Substitutions in an antibody against ribosomal protein mL53

The target is mL53, a protein of the large mitochondrial ribosomal subunit, here from Onygenales fungi. Its site centers on a helical stretch bearing Lys23, Arg26, Leu27, Ser30 and Leu31. Around this lie Pro17 and Phe18 in a loop, the segment from Ile50 to Arg55, and helical Phe84 and Lys85.

Target sequence: MSIPLHTITSLRTTFSPFSPFSKSCRLFISLLQNPSTANPASPTHINIDITQLPRGSKQLPEMTVGFKGGKELRLEVGRLRMGFKDVVEEVGRIGRLLAKEESLKGDGQRGNTGSS

Starting antibody Fv: VH: QVQLTESGPGLVAPSQSLSITCTVSGFSFTAGESHWVRQPPGKGLEWLVVISKTDEKGYNSALKSRLSISKDNSKSQVFLKMNSLQTDDTAMYYCARGWSMDYWGQGTTLTVSS VL: DIELTQSPATLSVTPGDSVSLSCRASQSDESVLHWYQQKSHESPRLLIKYDFVRESGIPSRFSGSGSGTDFTLSINSVETEDFGMYFCQQEDFNSWTFGGGTKLEIK

All structures and binding effects here are computed rather than measured, and could be mistaken. Antibody residues are marked heavy or light and numbered sequentially along each chain; unmarked residues are the target's. Each variant is built from and compared with the parent, the best design so far.

Variant 1. The sequence containing heavy F29W + light E91I is predicted to bind far more loosely. In the parent, heavy Phe29 in CDR-H1 rests against Gln33, Asn34 and Ala38, while light Glu91 in CDR-L3 hydrogen-bonds to Lys23 through its backbone. Extra ring bulk or the lost negative charge could be responsible, but the variant has no reliable pose to inspect.

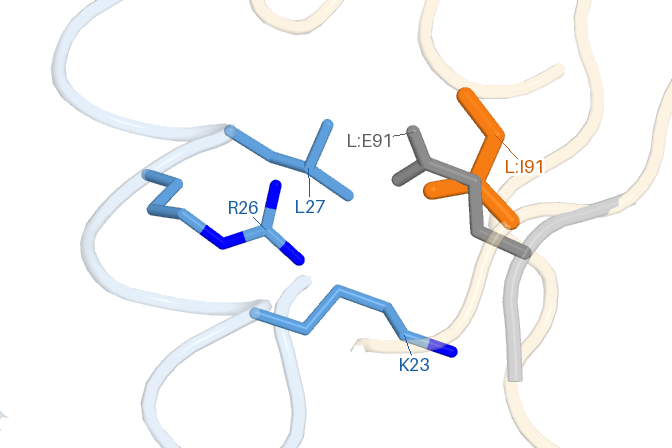
Light E91I near Lys23, Arg26 and Leu27, overlaid on the parent's pose, with the old side chain gray, the new one orange and target residues blue. In every panel, a dashed line is a polar contact in that particular model; some don't hold up in repeat predictions, and the text doesn't count them.

Variant 2. From what the model says, light E91G + F93Y + N94S likely diminishes binding greatly. These CDR-L3 positions meet Lys23, Pro20 and, faintly, Phe18 in the parent. Glycine removes an acid and may make the loop floppier, although the uncertain structure cannot confirm this.

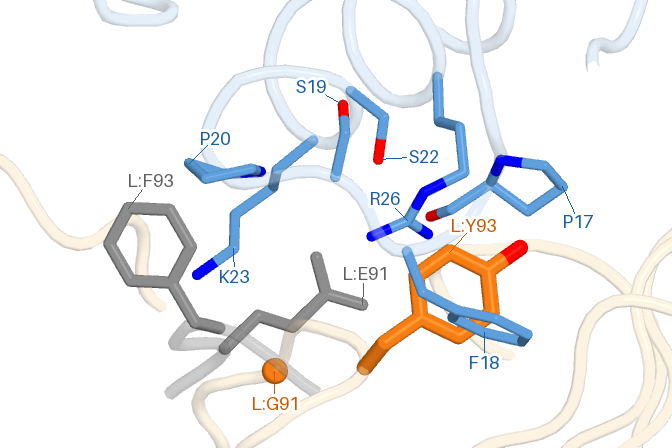
Light E91G + F93Y near Phe18, Pro20 and Lys23, overlaid on the parent's pose.

Variant 3. With light Y50R + D51T, the modelled complex seems much more loosely bound, with no settled arrangement. In CDR-L2, light Tyr50 covers Leu27, Ser30, Leu31 and Phe84, and light Asp51 forms a salt bridge with Lys85. Arginine plausibly suits that largely nonpolar patch poorly, and threonine cannot supply the bridge.

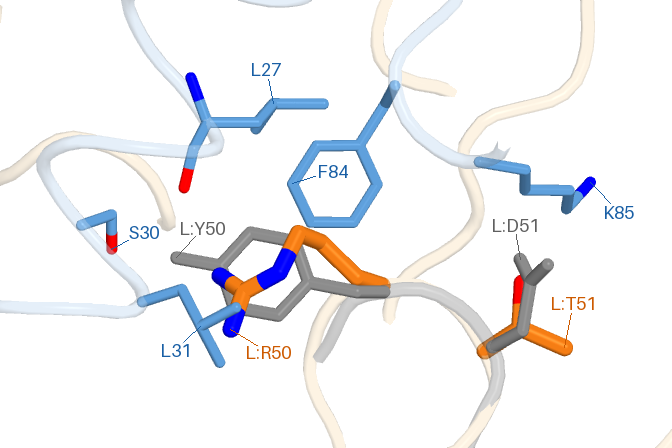
Light Y50R + D51T near Leu27, Leu31, Phe84 and Lys85, overlaid on the parent's pose.

Variant 4. Put simply, heavy S52Y + light D51R + light F52W is predicted to make the antibody stick far less tightly. Tyrosine may crowd Pro17, which small heavy Ser52 in CDR-H2 touches. Arginine puts a positive charge where Lys85 had an acidic partner, and tryptophan enlarges the ring that met Met1. No dependable pose separates these effects.

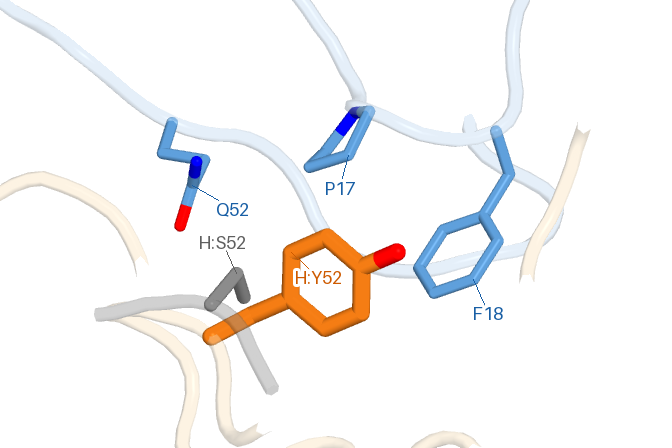
Heavy S52Y beside Pro17, Phe18 and Gln52.

Variant 5. Per the model, heavy E33K + heavy S52R + light F93L probably impairs recognition severely, leaving the placement unresolved. Heavy Glu33 in CDR-H1 pairs with Arg26, so lysine would turn attraction into repulsion. Heavy position 52 again grows beside Pro17, and light position 93 loses the ring that lay on Pro20.

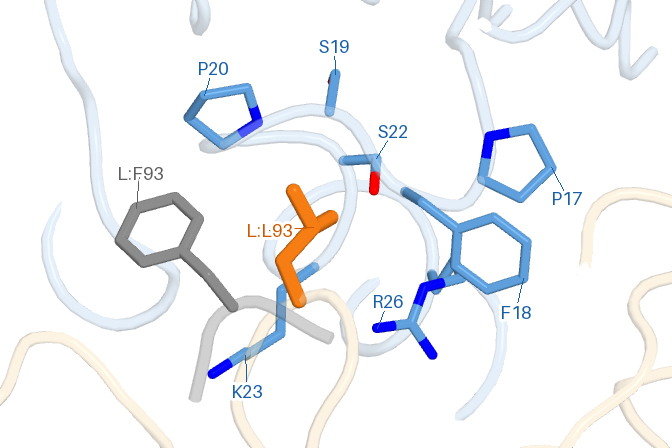
Light F93L near Pro20 and Lys23, overlaid on the parent's pose.

Variant 6. The sequence containing heavy E56F + light N94V is expected to bind much more loosely and finds no convincing pose. Heavy Glu56 in CDR-H2 touches Pro17 and Phe18 and holds Arg55 by both a salt bridge and a hydrogen bond to its backbone. Phenylalanine can provide neither bond, making it a likelier cause than replacing light Asn94, which only grazes Phe18.

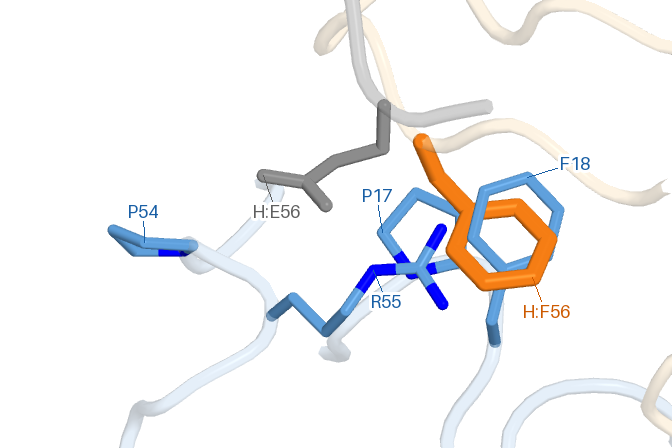
Heavy E56F near Phe18 and Arg55, overlaid on the parent's pose.

Variant 7. From what the model says, light V32I + F52I + D92R likely weakens binding sharply. The isoleucines reshape contacts with Leu27 and Phe84 (from CDR-L1) and Met1 (from CDR-L2). Arginine replaces an acid at the edge of Lys23 and may repel it, though no trustworthy structure emerges.

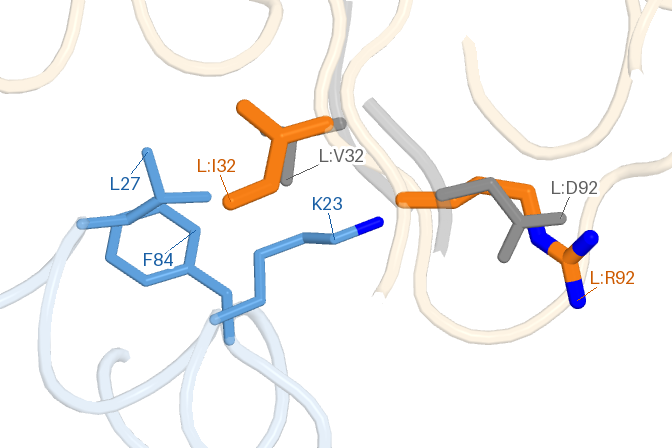
Light V32I + D92R near Lys23, Leu27 and Phe84, overlaid on the parent's pose.

Variant 8. With heavy G58N + heavy W99F + light V32E, the predicted complex seems more tightly bound. Heavy Asn58 in CDR-H2 leans on Phe18 and hydrogen-bonds to Arg55, where glycine hardly reached the target. Heavy Phe99 in CDR-H3 keeps tryptophan's contacts with Phe15, Arg26 and Ile29 but releases Ser30. Light Glu32 retains Leu27 and trades Phe84 for a salt bridge with Lys23. The new polar bonds may explain the gain, and all three substitutions enter the new parent.

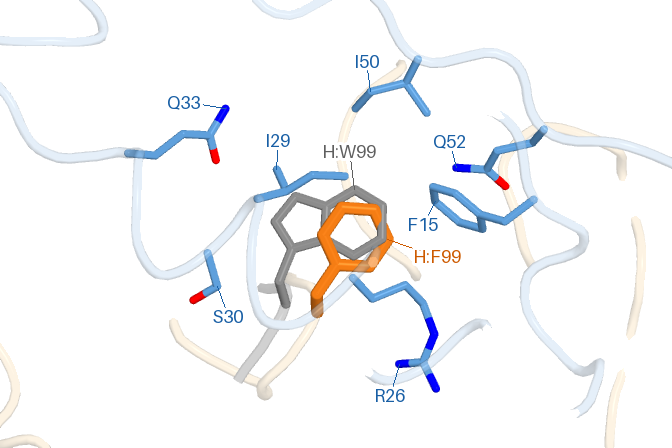
Heavy W99F beside Phe15, Arg26, Ile29 and Ser30.

Variant 9. Put simply, heavy T54H + D102S makes the antibody stick less tightly in the model. Threonine in CDR-H2 lay against Gln52; histidine bonds to that residue's backbone and reaches Leu53 and Pro54. Heavy position 102 loses a faint touch on Ser30. Meanwhile, heavy Glu33 and heavy Glu56 lose their salt bridges and heavy Ser52 leaves Pro17, which probably outweighs the local gains.

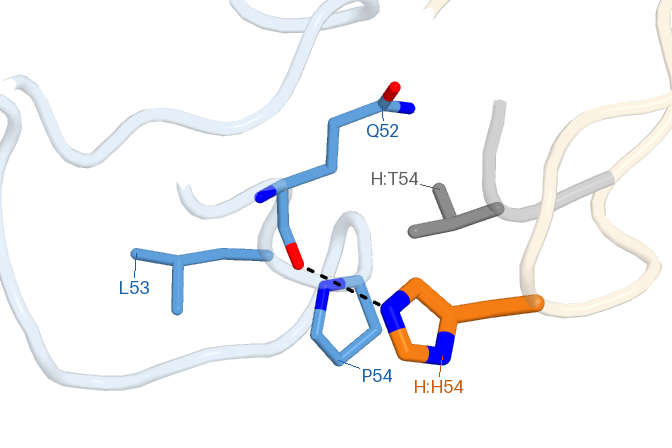
Heavy T54H beside Gln52, Leu53 and Pro54.

Variant 10. Per the model, light E91F + F93Q probably leaves recognition about the same, so the parent stays. Light Phe91 gives up Lys23 and a salt bridge to Arg26 for contact with Phe18, while light Gln93 keeps Pro20 but leaves Ser19 and Lys23. Heavy Glu33 also loses Arg26, but light Glu32 now pairs with it, perhaps compensating. An acid at light position 91 is thus dispensable in this setting.

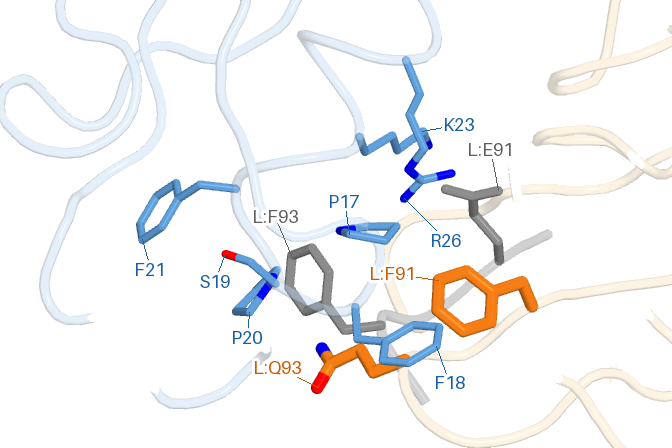
Light E91F + F93Q beside Phe18, Pro20, Lys23 and Arg26.

Variant 11. The sequence containing heavy S52M + F99D is predicted to bind far more loosely, without a credible pose. Methionine lengthens the side chain beside Pro17 and Phe18. Aspartate could in principle attract Arg26, but it removes the ring against Phe15 and Ile29, where burying a charge is probably costly.

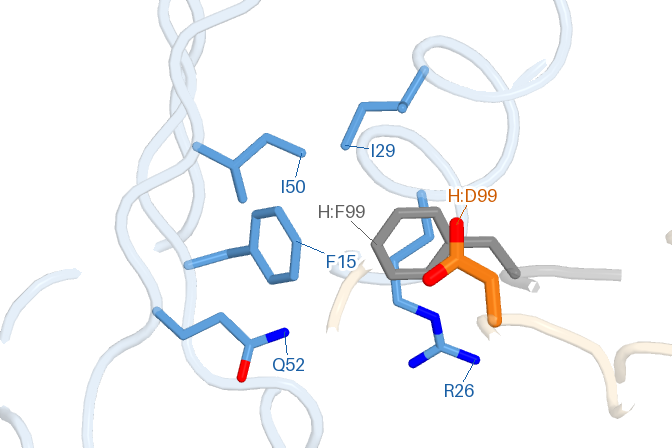
Heavy F99D beside Phe15, Arg26 and Ile29.

Variant 12. From what the model says, heavy T54S + light E30W + light K49N likely has little effect on binding, and it is not kept. Heavy Ser54 swaps packing on Gln52 for a hydrogen bond from its own backbone. Light position 30 in CDR-L1 and framework light position 49 only brush Lys23 and Ser30, respectively, before and after, which may explain the tolerance.

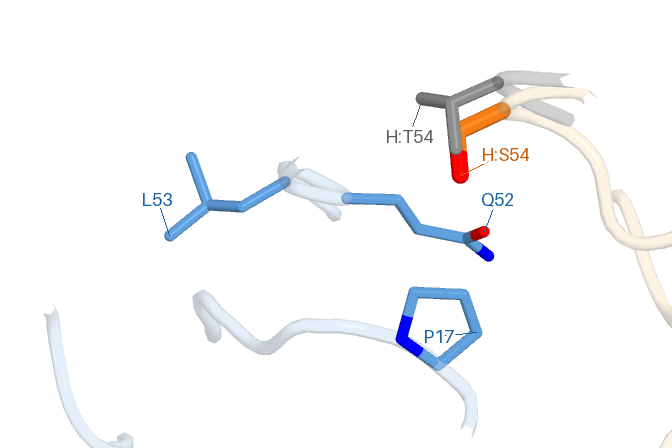
Heavy T54S beside Pro17, Gln52 and Leu53.

Variant 13. With heavy E33D + E56Y, the computed complex seems far more loosely bound and its geometry is uncertain. Both glutamates touch Phe18, and they pair with Arg26 and Arg55, respectively. Aspartate may fall short of Arg26, while tyrosine again exchanges an acid for a ring beside Arg55.

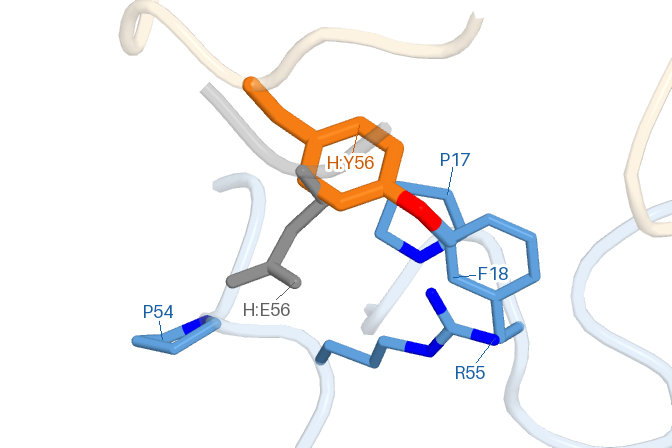
Heavy E56Y beside Phe18, Pro54 and Arg55.

Variant 14. Put simply, heavy F29Y + E56D is predicted to make the antibody stick more tightly, and it becomes the parent. Heavy Phe29 had no lasting contact in the previous parent; tyrosine meets Gln33 and Ala38 and bonds to Gln33 through its backbone. Heavy Asp56 loses the salt bridge but keeps Phe18, Pro54 and the hydrogen bond to the Arg55 backbone, suggesting that the bridge is optional. Heavy Asn58 slips off Phe18.

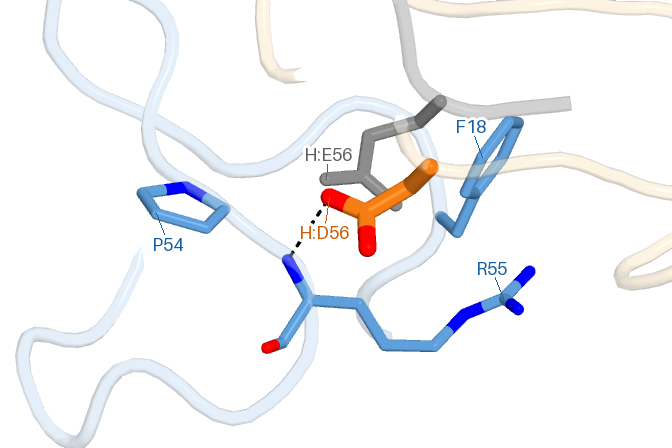
Heavy E56D beside Phe18, Pro54 and Arg55.

Variant 15. Per the model, heavy F99H + light Y50W probably impairs recognition greatly. Histidine is more polar than the ring lying on Phe15 and Arg26, and tryptophan is bulkier than the tyrosine on Leu27 and Ser30. No firm pose results, but being aromatic is apparently not enough for at least one of these positions.

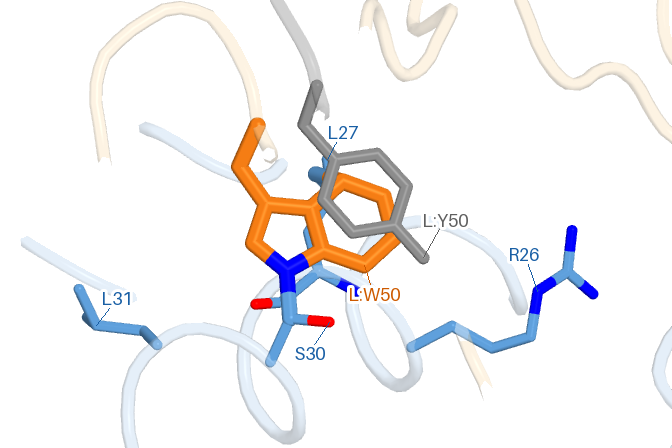
Light Y50W beside Arg26, Leu27, Ser30 and Leu31.

Variant 16. The sequence containing heavy K57N + light E32D + light K49R is expected to bind more loosely. Heavy position 57 keeps its backbone bond to Arg55. Light Asp32 still touches Lys23 but loses glutamate's salt bridges to Lys23 and Arg26, probably through shorter reach. Light Arg49 merely rests on Ser30, where lysine made a hydrogen bond. Heavy Asn58 regains Phe18, apparently too little to compensate.

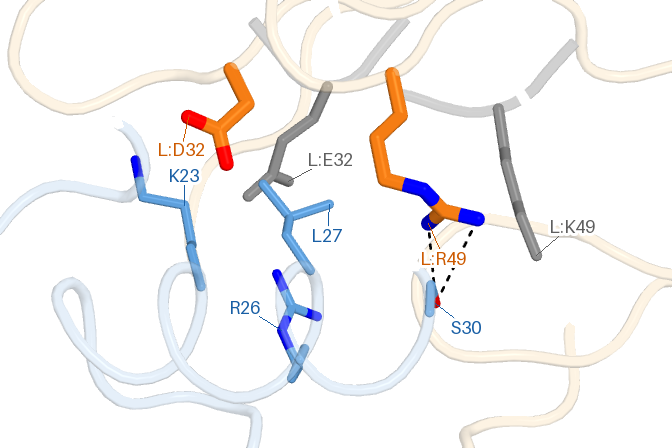
Light E32D + K49R beside Lys23, Arg26 and Ser30.

Variant 17. From what the model says, heavy D56Y + heavy F99R + light E91D likely diminishes binding drastically. Tyrosine replaces the acid bonded to the Arg55 backbone, arginine brings like charge toward Arg26, and aspartate shortens another partner of Arg26. With no secure pose, each remains only a possible cause.

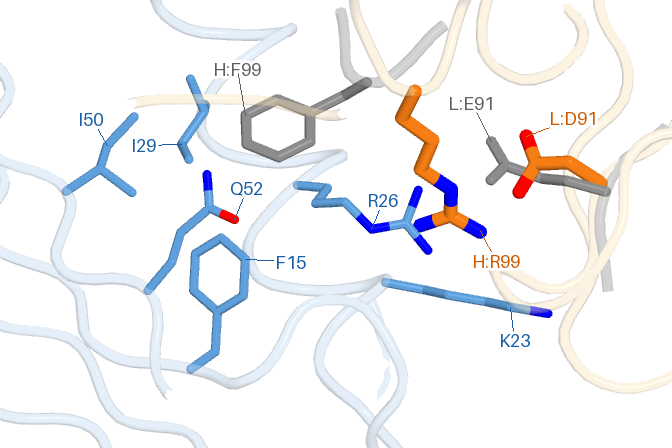
Heavy F99R + light E91D near Phe15, Lys23 and Arg26, overlaid on the parent's pose.

Variant 18. With heavy A31T + K53A, the modelled complex seems more tightly bound, and both are kept. Heavy Ala31 in CDR-H1 scarcely reached Ile50 and Gln52; threonine nestles against Ile50 and bonds to Gln52 through its backbone. Heavy position 53 remains marginal to Gln52, although losing lysine may help near this basic site. Heavy Asn58 also returns to Phe18.

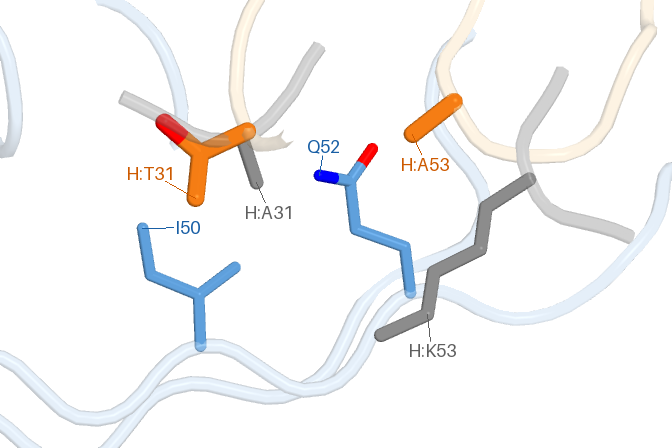
Heavy A31T + K53A beside Ile50 and Gln52.

Variant 18 is the best design overall, predicted to bind far better than the starting antibody and with a confidently modelled interface. It carries heavy F29Y + A31T + K53A + E56D + G58N + W99F and light V32E.

Final sequence: VH: QVQLTESGPGLVAPSQSLSITCTVSGFSYTTGESHWVRQPPGKGLEWLVVISATDDKNYNSALKSRLSISKDNSKSQVFLKMNSLQTDDTAMYYCARGFSMDYWGQGTTLTVSS VL: DIELTQSPATLSVTPGDSVSLSCRASQSDESELHWYQQKSHESPRLLIKYDFVRESGIPSRFSGSGSGTDFTLSINSVETEDFGMYFCQQEDFNSWTFGGGTKLEIK

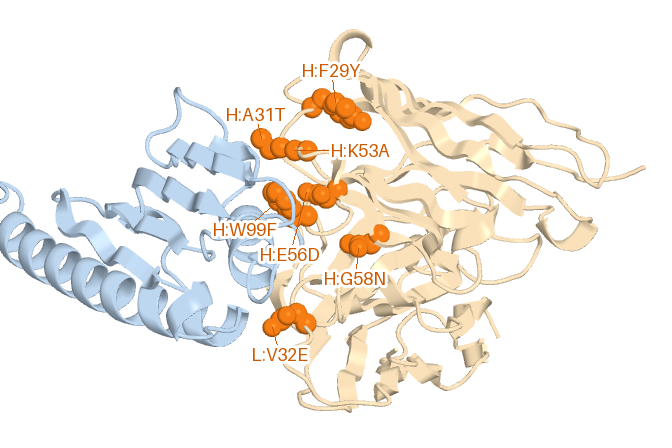
The final complex, with the target pale blue, the antibody pale orange and side chains that differ from the start as orange spheres.

The predictions favor glutamates facing the basic helix: light Glu32 for Lys23, and heavy Glu33 and the more replaceable light Glu91 for Arg26. They favor heavy Phe99 against Arg26 and Ile29, and light Tyr50 across Leu27, Ser30, Leu31 and Phe84. Around Phe18 and Arg55, they favor small heavy Ser52, an acid at heavy position 56 and hydrogen-bonding heavy Asn58, with heavy Thr31 reaching Ile50 and Gln52.

They disfavor bulk at heavy position 52, rings at heavy position 56, charged or polar replacements for heavy Phe99, replacing light Tyr50, shortening the helix-facing glutamates and adding positive charge near the target's lysines and arginines. Every variant combines substitutions, so these preferences are inferred from patterns rather than established one position at a time.